Minibinder design against a Sphingomonas integron gene cassette protein

The target was an integron gene cassette protein from an unclassified Sphingomonas.

Target sequence, possibly a single domain: MLRGKNFATGSAGPILSEIAARVSKIAGPGAGDAFLYAEADDGWVAPFVFKDLAESVAYRMLEEDTLCAELSGEILNLWYSAPPDQKWNAVIMTVSGNTFDARFQYAEGWDESEDEADRCNRMVKAKFGDKPITYPTDPL

Starting minibinder: MKKMLPYLRTDKEEGEIKYHLVFSIKDPEEAKEIAELIEEFQEENGVEFEVSVKYSKKSGTYKFRVVSPDARELRKLFRKILEEFSQ

In silico complex, binder last:
């Protein structure tokens, strides 16, 4: 089980650990970090998972049905676990080896004029710079 | 479609799960070609999607939303779109 650098949210810790484990499995093996950006609200979730590779950042969220469904379920569990006045808009997580770091974005300061993919691209660029993003082109 | 970041959104409504393949296209001619590809895909594969295309004045893009209870078919569609329009 991955260990978290969780900022003391009480009930969020075990759920975040489950999310980190699923993110790591979806991202696949290798030394590079796994990265999650996900938006959620009552009844829906949109997760994006990436793997840092030597020459690129691989987008992994569209490659596997079962693991992606399980991740989506756990992110919704996390969202529902938040108190009504602490419901977050997005979660950002980096998984490095046996540790993870997670943070949340809330409605204050949220740019609702951005498209979901544009917000994700900004987070990926902030994390990985100008590394090219690769998409799956072959069957798994 | 370079740097386009499509995603699959999972929606739970009244105990049912539906998946939304969401992506945005800036070029109107490319958007038209993709809309035609989606129609052809449905016919060729015997599937029926719930499809909407809306123009966003803020982003200057055509936002596609393709809905299905079958995530596998949406992933197949996405791969075909990438093959036709990737660089």

All structures and binding effects were predicted by computer rather than measured.

Trial 1 assessed the binder variant p.Tyr7Ala + p.Ser24Asn + p.Arg72Asp, whose predicted binding was weaker than that of the parent sequence, here the starting design. Tyr7, on the binder's first strand, had rested against target Ala46, Phe48 and Glu116 and hydrogen-bonded to Glu116. The other two positions had only grazed the target. Losing the ring was a plausible cause, but the variant could not be placed reliably and was dropped.

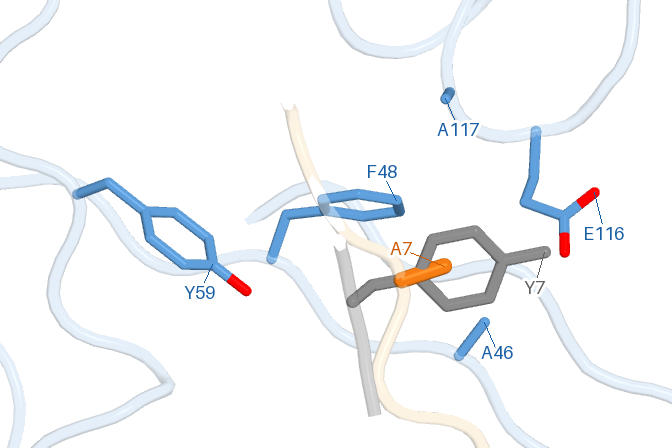
Binder p.Tyr7Ala, with the old side chain in gray, the new in orange, and target residues including Ala46, Phe48 and Glu116 in blue. These views use one predicted model apiece and draw its polar contacts as dashes; the text goes by what most predictions agree on, which may be fewer bonds.

After p.Pro6Arg + p.Phe78Tyr in trial 2, predicted affinity was far lower, and the parent sequence was kept. The backbone of binder loop residue Pro6 had hydrogen-bonded to target Tyr59, while Phe78, on the binder's second helix, had lain against target Leu62. A looser loop or a more polar ring may have hurt, although no dependable complex emerged to show this.

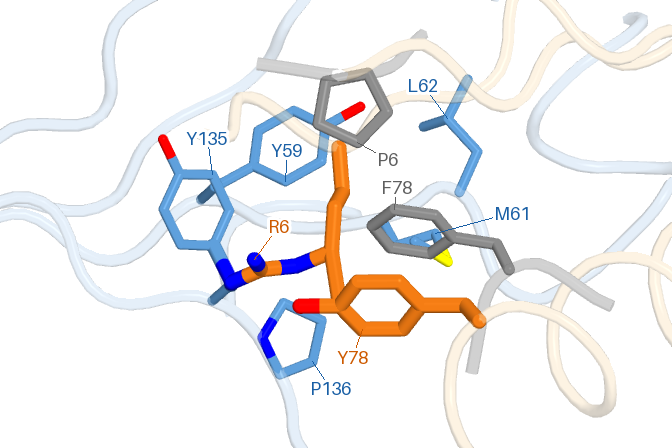
Binder p.Pro6Arg + p.Phe78Tyr with target Tyr59, Leu62 and Tyr135.

Following p.Lys58Glu + p.Arg75Asp in trial 3, computed binding was reduced, and both replacements were discarded. Binder Lys58 had touched target Ser113, and binder Arg75 had formed a salt bridge with target Asp65 and a hydrogen bond to the Leu62 backbone. The variant's placement was uncertain, but acidic target residues near both sites may have repelled the new carboxylates.

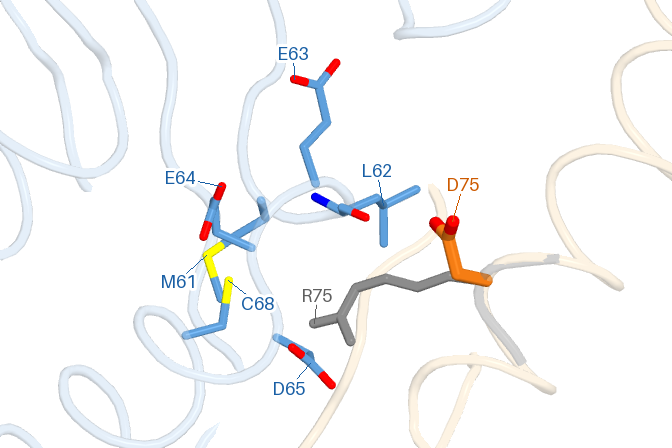
Binder p.Arg75Asp with target Leu62, Glu63, Glu64 and Asp65.

When p.Tyr7Ser + p.Phe78Tyr + p.Arg79His was applied in trial 4, binding was expected to weaken, so the parent sequence stayed. Serine probably could not cover target Ala46 and Phe48 as binder Tyr7 had. With three replacements and no trustworthy bound structure, this remained an inference.

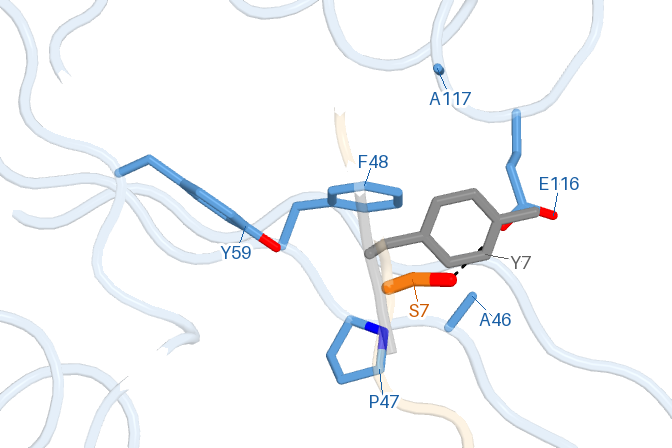
Binder p.Tyr7Ser with target Ala46, Phe48 and Glu116.

In trial 5, predicted binding by p.Leu8Ile + p.Ala71Val + p.Arg75Tyr surpassed that of the parent sequence. On the binder's second helix, Val71 pressed against target Asp65, which alanine had scarcely reached. Binder Tyr75 still contacted target Leu62 and Asp65, without arginine's polar bonds. On the binder's first strand, Ile8 made only light contact, and Thr10 gained a hydrogen bond to target Ser72. Better overall seating may have outweighed the lost salt bridge. This variant became the parent sequence.

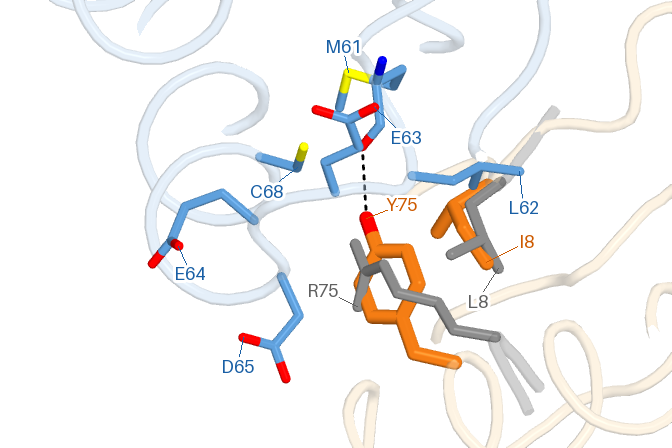
Binder p.Leu8Ile + p.Arg75Tyr with target Met61, Leu62 and Asp65.

Trial 6 assessed p.Lys12Phe + p.Gln42Met + p.Leu82Asn, whose modelled binding was stronger than the parent's. Binder Phe12 kept the strand's backbone hydrogen bond to target Gly43 and laid its ring on Ser72, Gly73 and Leu76 of a target helix, where glycine probably left room for it. Binder Asn82 hydrogen-bonded to target Thr137, and binder Tyr19 to the backbone of target Asp65. Binder position 42 had no lasting contact before or after. All three replacements were carried forward.

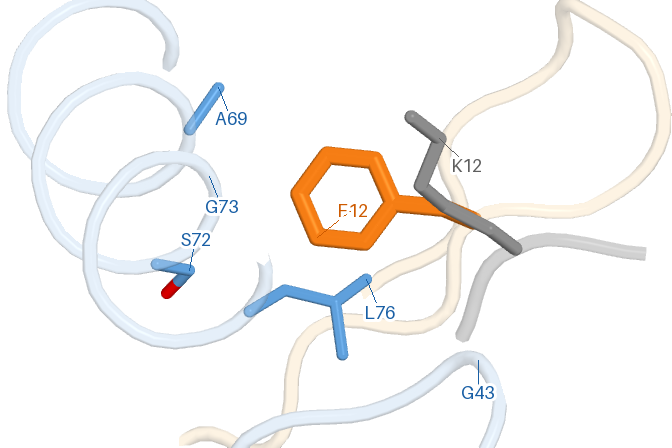
Binder p.Lys12Phe with target Gly43, Ser72, Gly73 and Leu76.

After p.Tyr7Arg + p.Ile8Pro + p.Arg72Asn in trial 7, computed affinity was much lower, and the variant was dropped. It removed both the binder ring that met target Phe48 and the isoleucine that met target Met61. Proline lacks a backbone NH and may also have distorted the strand, but the bound arrangement was unresolved.

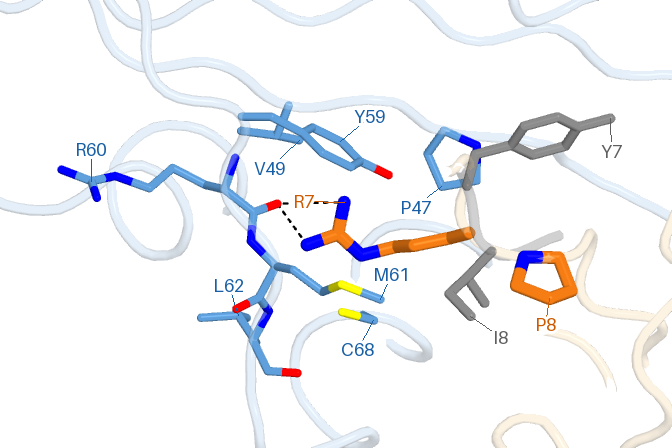
Binder p.Tyr7Arg + p.Ile8Pro with target Pro47, Tyr59 and Met61.

Following p.Phe12His + p.Tyr19Asp + p.Asn82Leu in trial 8, predicted binding was sharply reduced, leaving the parent unchanged. Binder His12 retained target Gly43 and Leu76 but lost Ser72 and Gly73. Asp19, on the binder's second strand, gave up tyrosine's contacts with target Asp65 and Cys68, and binder Leu82 traded target Thr137 for Tyr135. Poorer coverage of the target helix was a likely contributor.

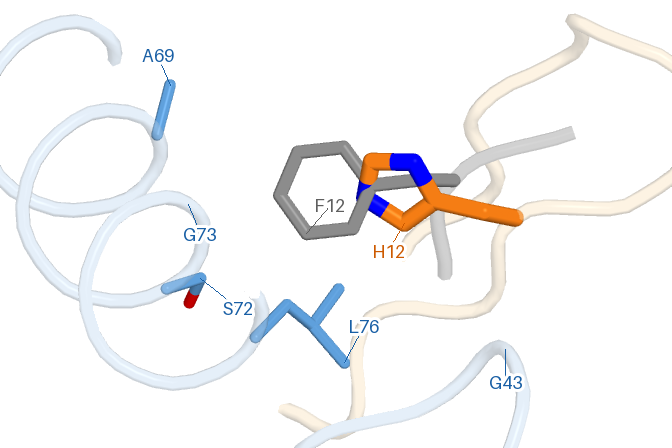
Binder p.Phe12His with target Ser72, Gly73 and Leu76.

When p.Ser59Lys + p.Val71Phe was applied in trial 9, binding was expected to strengthen. Lys59, at a binder loop position previously without steady contact, formed salt bridges with target Asp115 and Asp118. Binder Phe71 lost a backbone hydrogen bond to target Asp65 but still covered target Glu63 to Asp65 and now reached Cys68. Charge pairing, broader packing or both could have helped. This variant became the parent sequence.

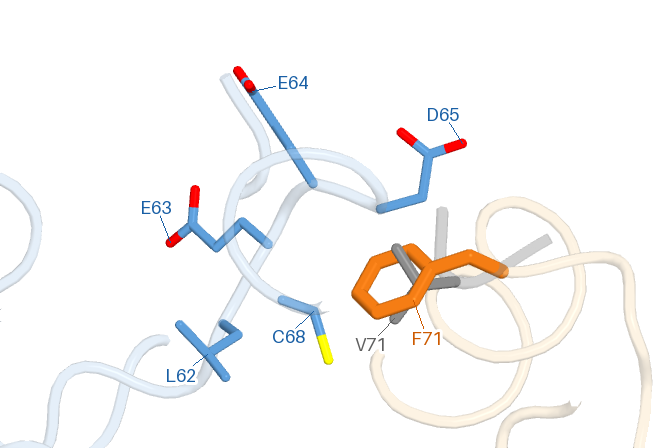
Binder p.Val71Phe with target Glu63, Glu64, Asp65 and Cys68.

In trial 10, modelled binding by p.Arg9Lys + p.Ser24Leu + p.Ser86Arg trailed far behind that of the parent, which was retained. Each new side chain added contact, including a salt bridge from binder Lys9 to target Glu116. However, binder Phe12, Lys58 and Lys59 lost contacts with target Gly73, Ser113 and Asp115, respectively, suggesting that more useful interactions had been displaced.

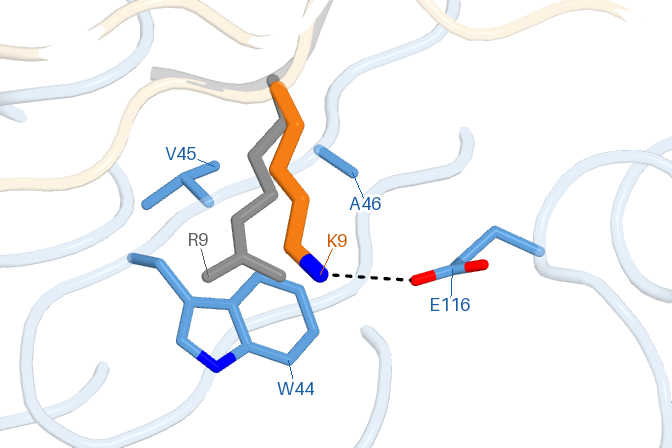
Binder p.Arg9Lys with target Trp44, Ala46 and Glu116.

Trial 11 assessed p.Asp11Tyr + p.Lys80Arg, which had weaker predicted binding than the parent and was set aside. Binder Tyr11 lay against target Trp44 as aspartate had, and binder position 80 remained disengaged. Target Glu116 switched its salt bridge from binder Lys63 to binder Arg9. These contacts did not clearly explain the decline.

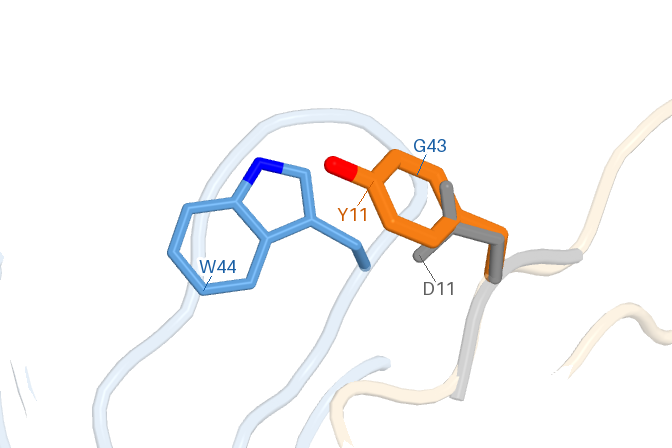
Binder p.Asp11Tyr with target Gly43 and Trp44.

After p.Thr10Ser + p.Ser86Arg in trial 12, predicted affinity was lower, and neither replacement was kept. Binder Ser10 preserved the backbone hydrogen bond with target Val45 but lost threonine's packing and hydrogen bond with target Ser72. Binder Asp11 also slipped off target Trp44. A new salt bridge from binder Arg86 to target Asp138 apparently did not compensate.

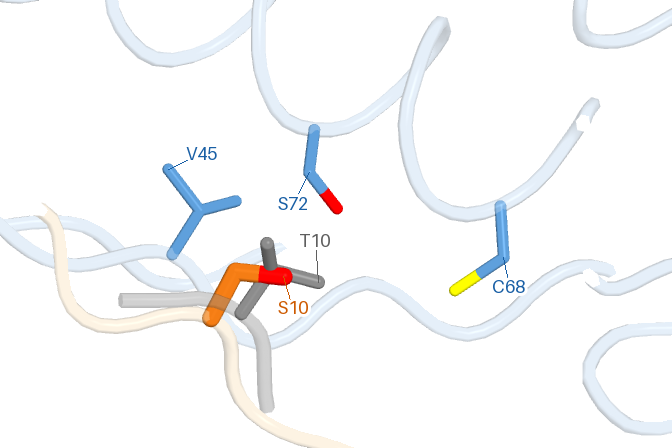
Binder p.Thr10Ser with target Val45, Cys68 and Ser72.

Following p.Ile8Leu + p.Tyr75Lys + p.Arg79Tyr in trial 13, computed binding was reduced, and the parent stood. Binder Ile8 had fitted against target Met61 and Cys68, whereas leucine only skimmed the surface. Binder Lys75 and Tyr79 both engaged target Leu62, but binder Pro6 and Tyr7 lost their hydrogen bonds to the target. Beta-branched isoleucine may have seated the strand better.

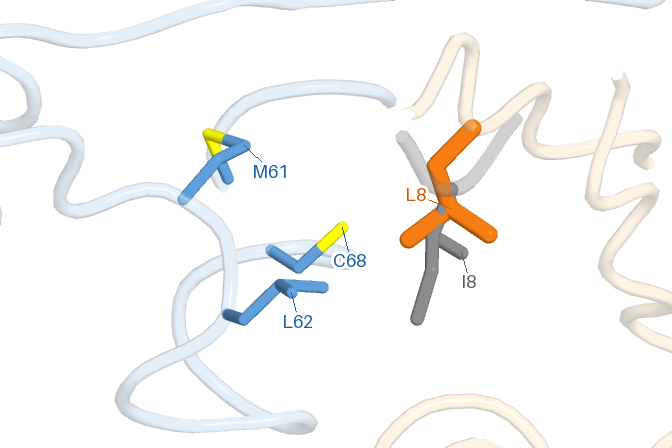
Binder p.Ile8Leu with target Met61, Leu62 and Cys68.

When p.Thr10Ser + p.Phe78Met was applied in trial 14, binding was expected to weaken, and the variant was discarded. Binder Met78 preserved the contact with target Met61, while binder Ser10 again let go of target Ser72. The recurrence suggested that threonine's methyl group helped position its hydroxyl, although this replacement was never tested alone.

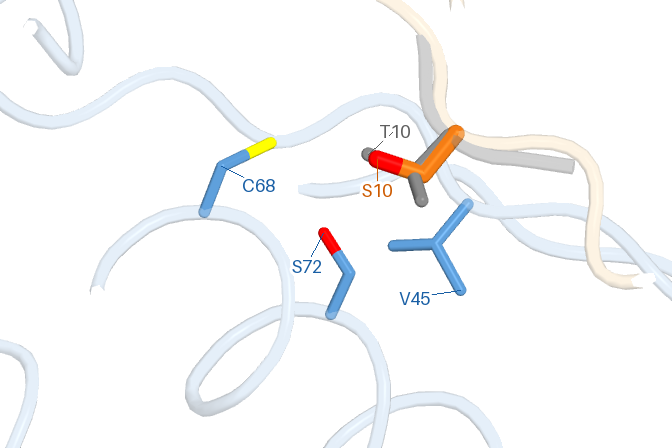
Binder p.Thr10Ser beside target Val45, Cys68 and Ser72.

In trial 15, predicted binding by p.Phe12Lys + p.Tyr75Arg trailed that of the parent, so neither reversion was adopted. Binder Lys12, like histidine earlier, held target Gly43 and Leu76 but not Ser72 or Gly73. Binder Arg75 exchanged packing against target Glu63 for a hydrogen bond to its backbone. Flexible chains probably covered these surfaces less well than the rings had.

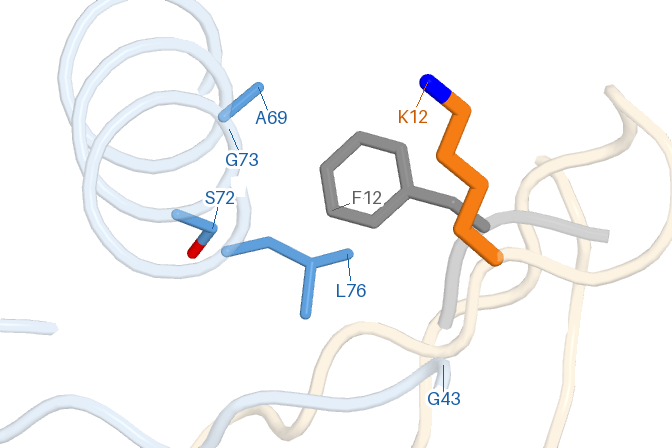
Binder p.Phe12Lys with target Ser72, Gly73 and Leu76.

Trial 16 assessed p.Tyr7Arg + p.Tyr75Lys, which had much weaker modelled binding than the parent and was dropped. Binder Arg7 formed salt bridges with target Asp115 and Glu116 but lost target Ala46 and Ala117, while binder Lys59 lost its own bridge to Asp115. Binder Lys75 met target Leu62 and the Glu63 backbone. Extra charge seemed a poor substitute for aromatic packing.

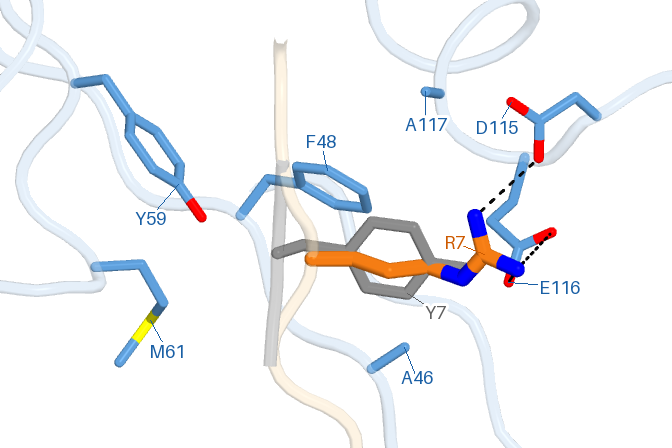
Binder p.Tyr7Arg with target Phe48, Asp115 and Glu116.

After p.Tyr7Met + p.Arg9Phe in trial 17, computed affinity was far lower, and the parent was kept. Binder Met7 touched target Phe48 and Ala117 but lost Ala46 and the hydrogen bond to Glu116. Binder Phe9 spread over target Trp44, Ala46, Phe48 and Glu116, possibly covering that carboxylate without replacing its lost polar partner.

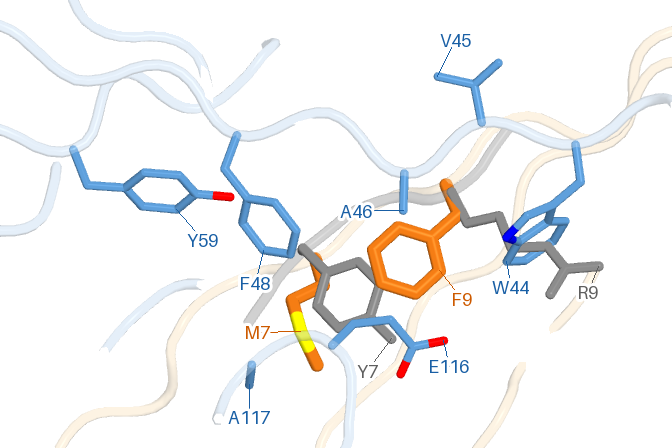
Binder p.Tyr7Met + p.Arg9Phe with target Trp44, Phe48 and Glu116.

Following p.Asp11Gln + p.Phe78Leu + p.Arg79Ser in trial 18, predicted binding was greatly reduced, and the variant was rejected. Binder Gln11 only brushed target Trp44, as binder Ser79 did target Thr137. Binder positions 8 and 78 both lost target Met61, and binder Phe71 and Tyr75 lost target Glu63, suggesting looser packing across strand and helix.

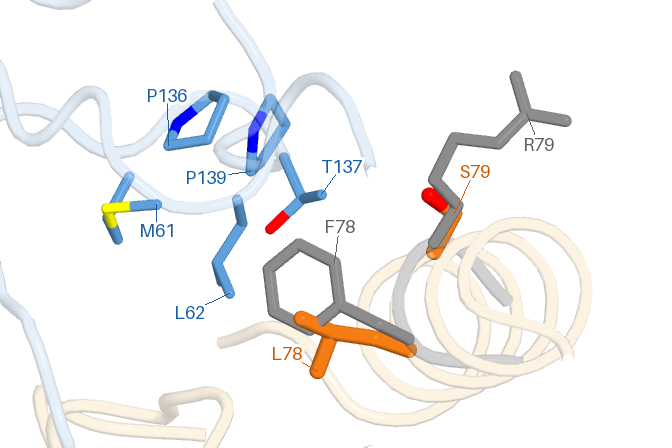
Binder p.Phe78Leu + p.Arg79Ser with target Met61, Leu62 and Thr137.

The best design came from trial 9, with a confidently modelled interface and far better predicted binding than the start. It carried p.Leu8Ile + p.Lys12Phe + p.Gln42Met + p.Ser59Lys + p.Ala71Phe + p.Arg75Tyr + p.Leu82Asn.

Final sequence: MKKMLPYIRTDFEEGEIKYHLVFSIKDPEEAKEIAELIEEFMEENGVEFEVSVKYSKKKGTYKFRVVSPDFRELYKLFRKINEEFSQ

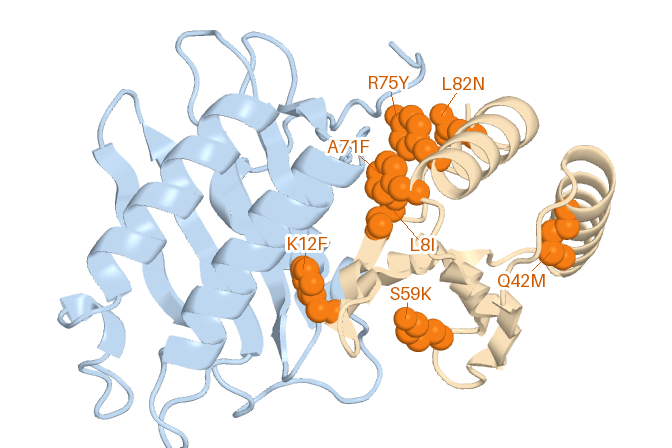
The final complex, with the target in pale blue, the binder in pale orange and side chains that differ from the start as orange spheres.

Because replacements always came in groups, preferences at single positions were inferred. The predictions favored a binder strand paired through its backbone with target Gly43 and Val45. Along it, they favored tyrosine at position 7 for target Phe48 and Glu116, isoleucine at 8 for target Met61 and Cys68, threonine at 10 for target Ser72, and phenylalanine at 12 for target Gly73 and Leu76. Binder Arg9 and Asp11 lay against target Trp44, and binder Leu5 supplied a nonpolar contact with target Phe48, Tyr59, Cys120 and Tyr135.

Around that strand, the predictions favored aromatic rings at binder positions 71, 75 and 78, facing the target stretch from Met61 to Cys68, and lysines at binder positions 59 and 63, facing target Asp115, Glu116 and Asp118. They disfavored variants that replaced binder Tyr7, put proline in the strand, exchanged interface rings for smaller or charged side chains, or placed acids near the target's acidic patches. New salt bridges did not rescue predicted binding in variants that gave up established packing.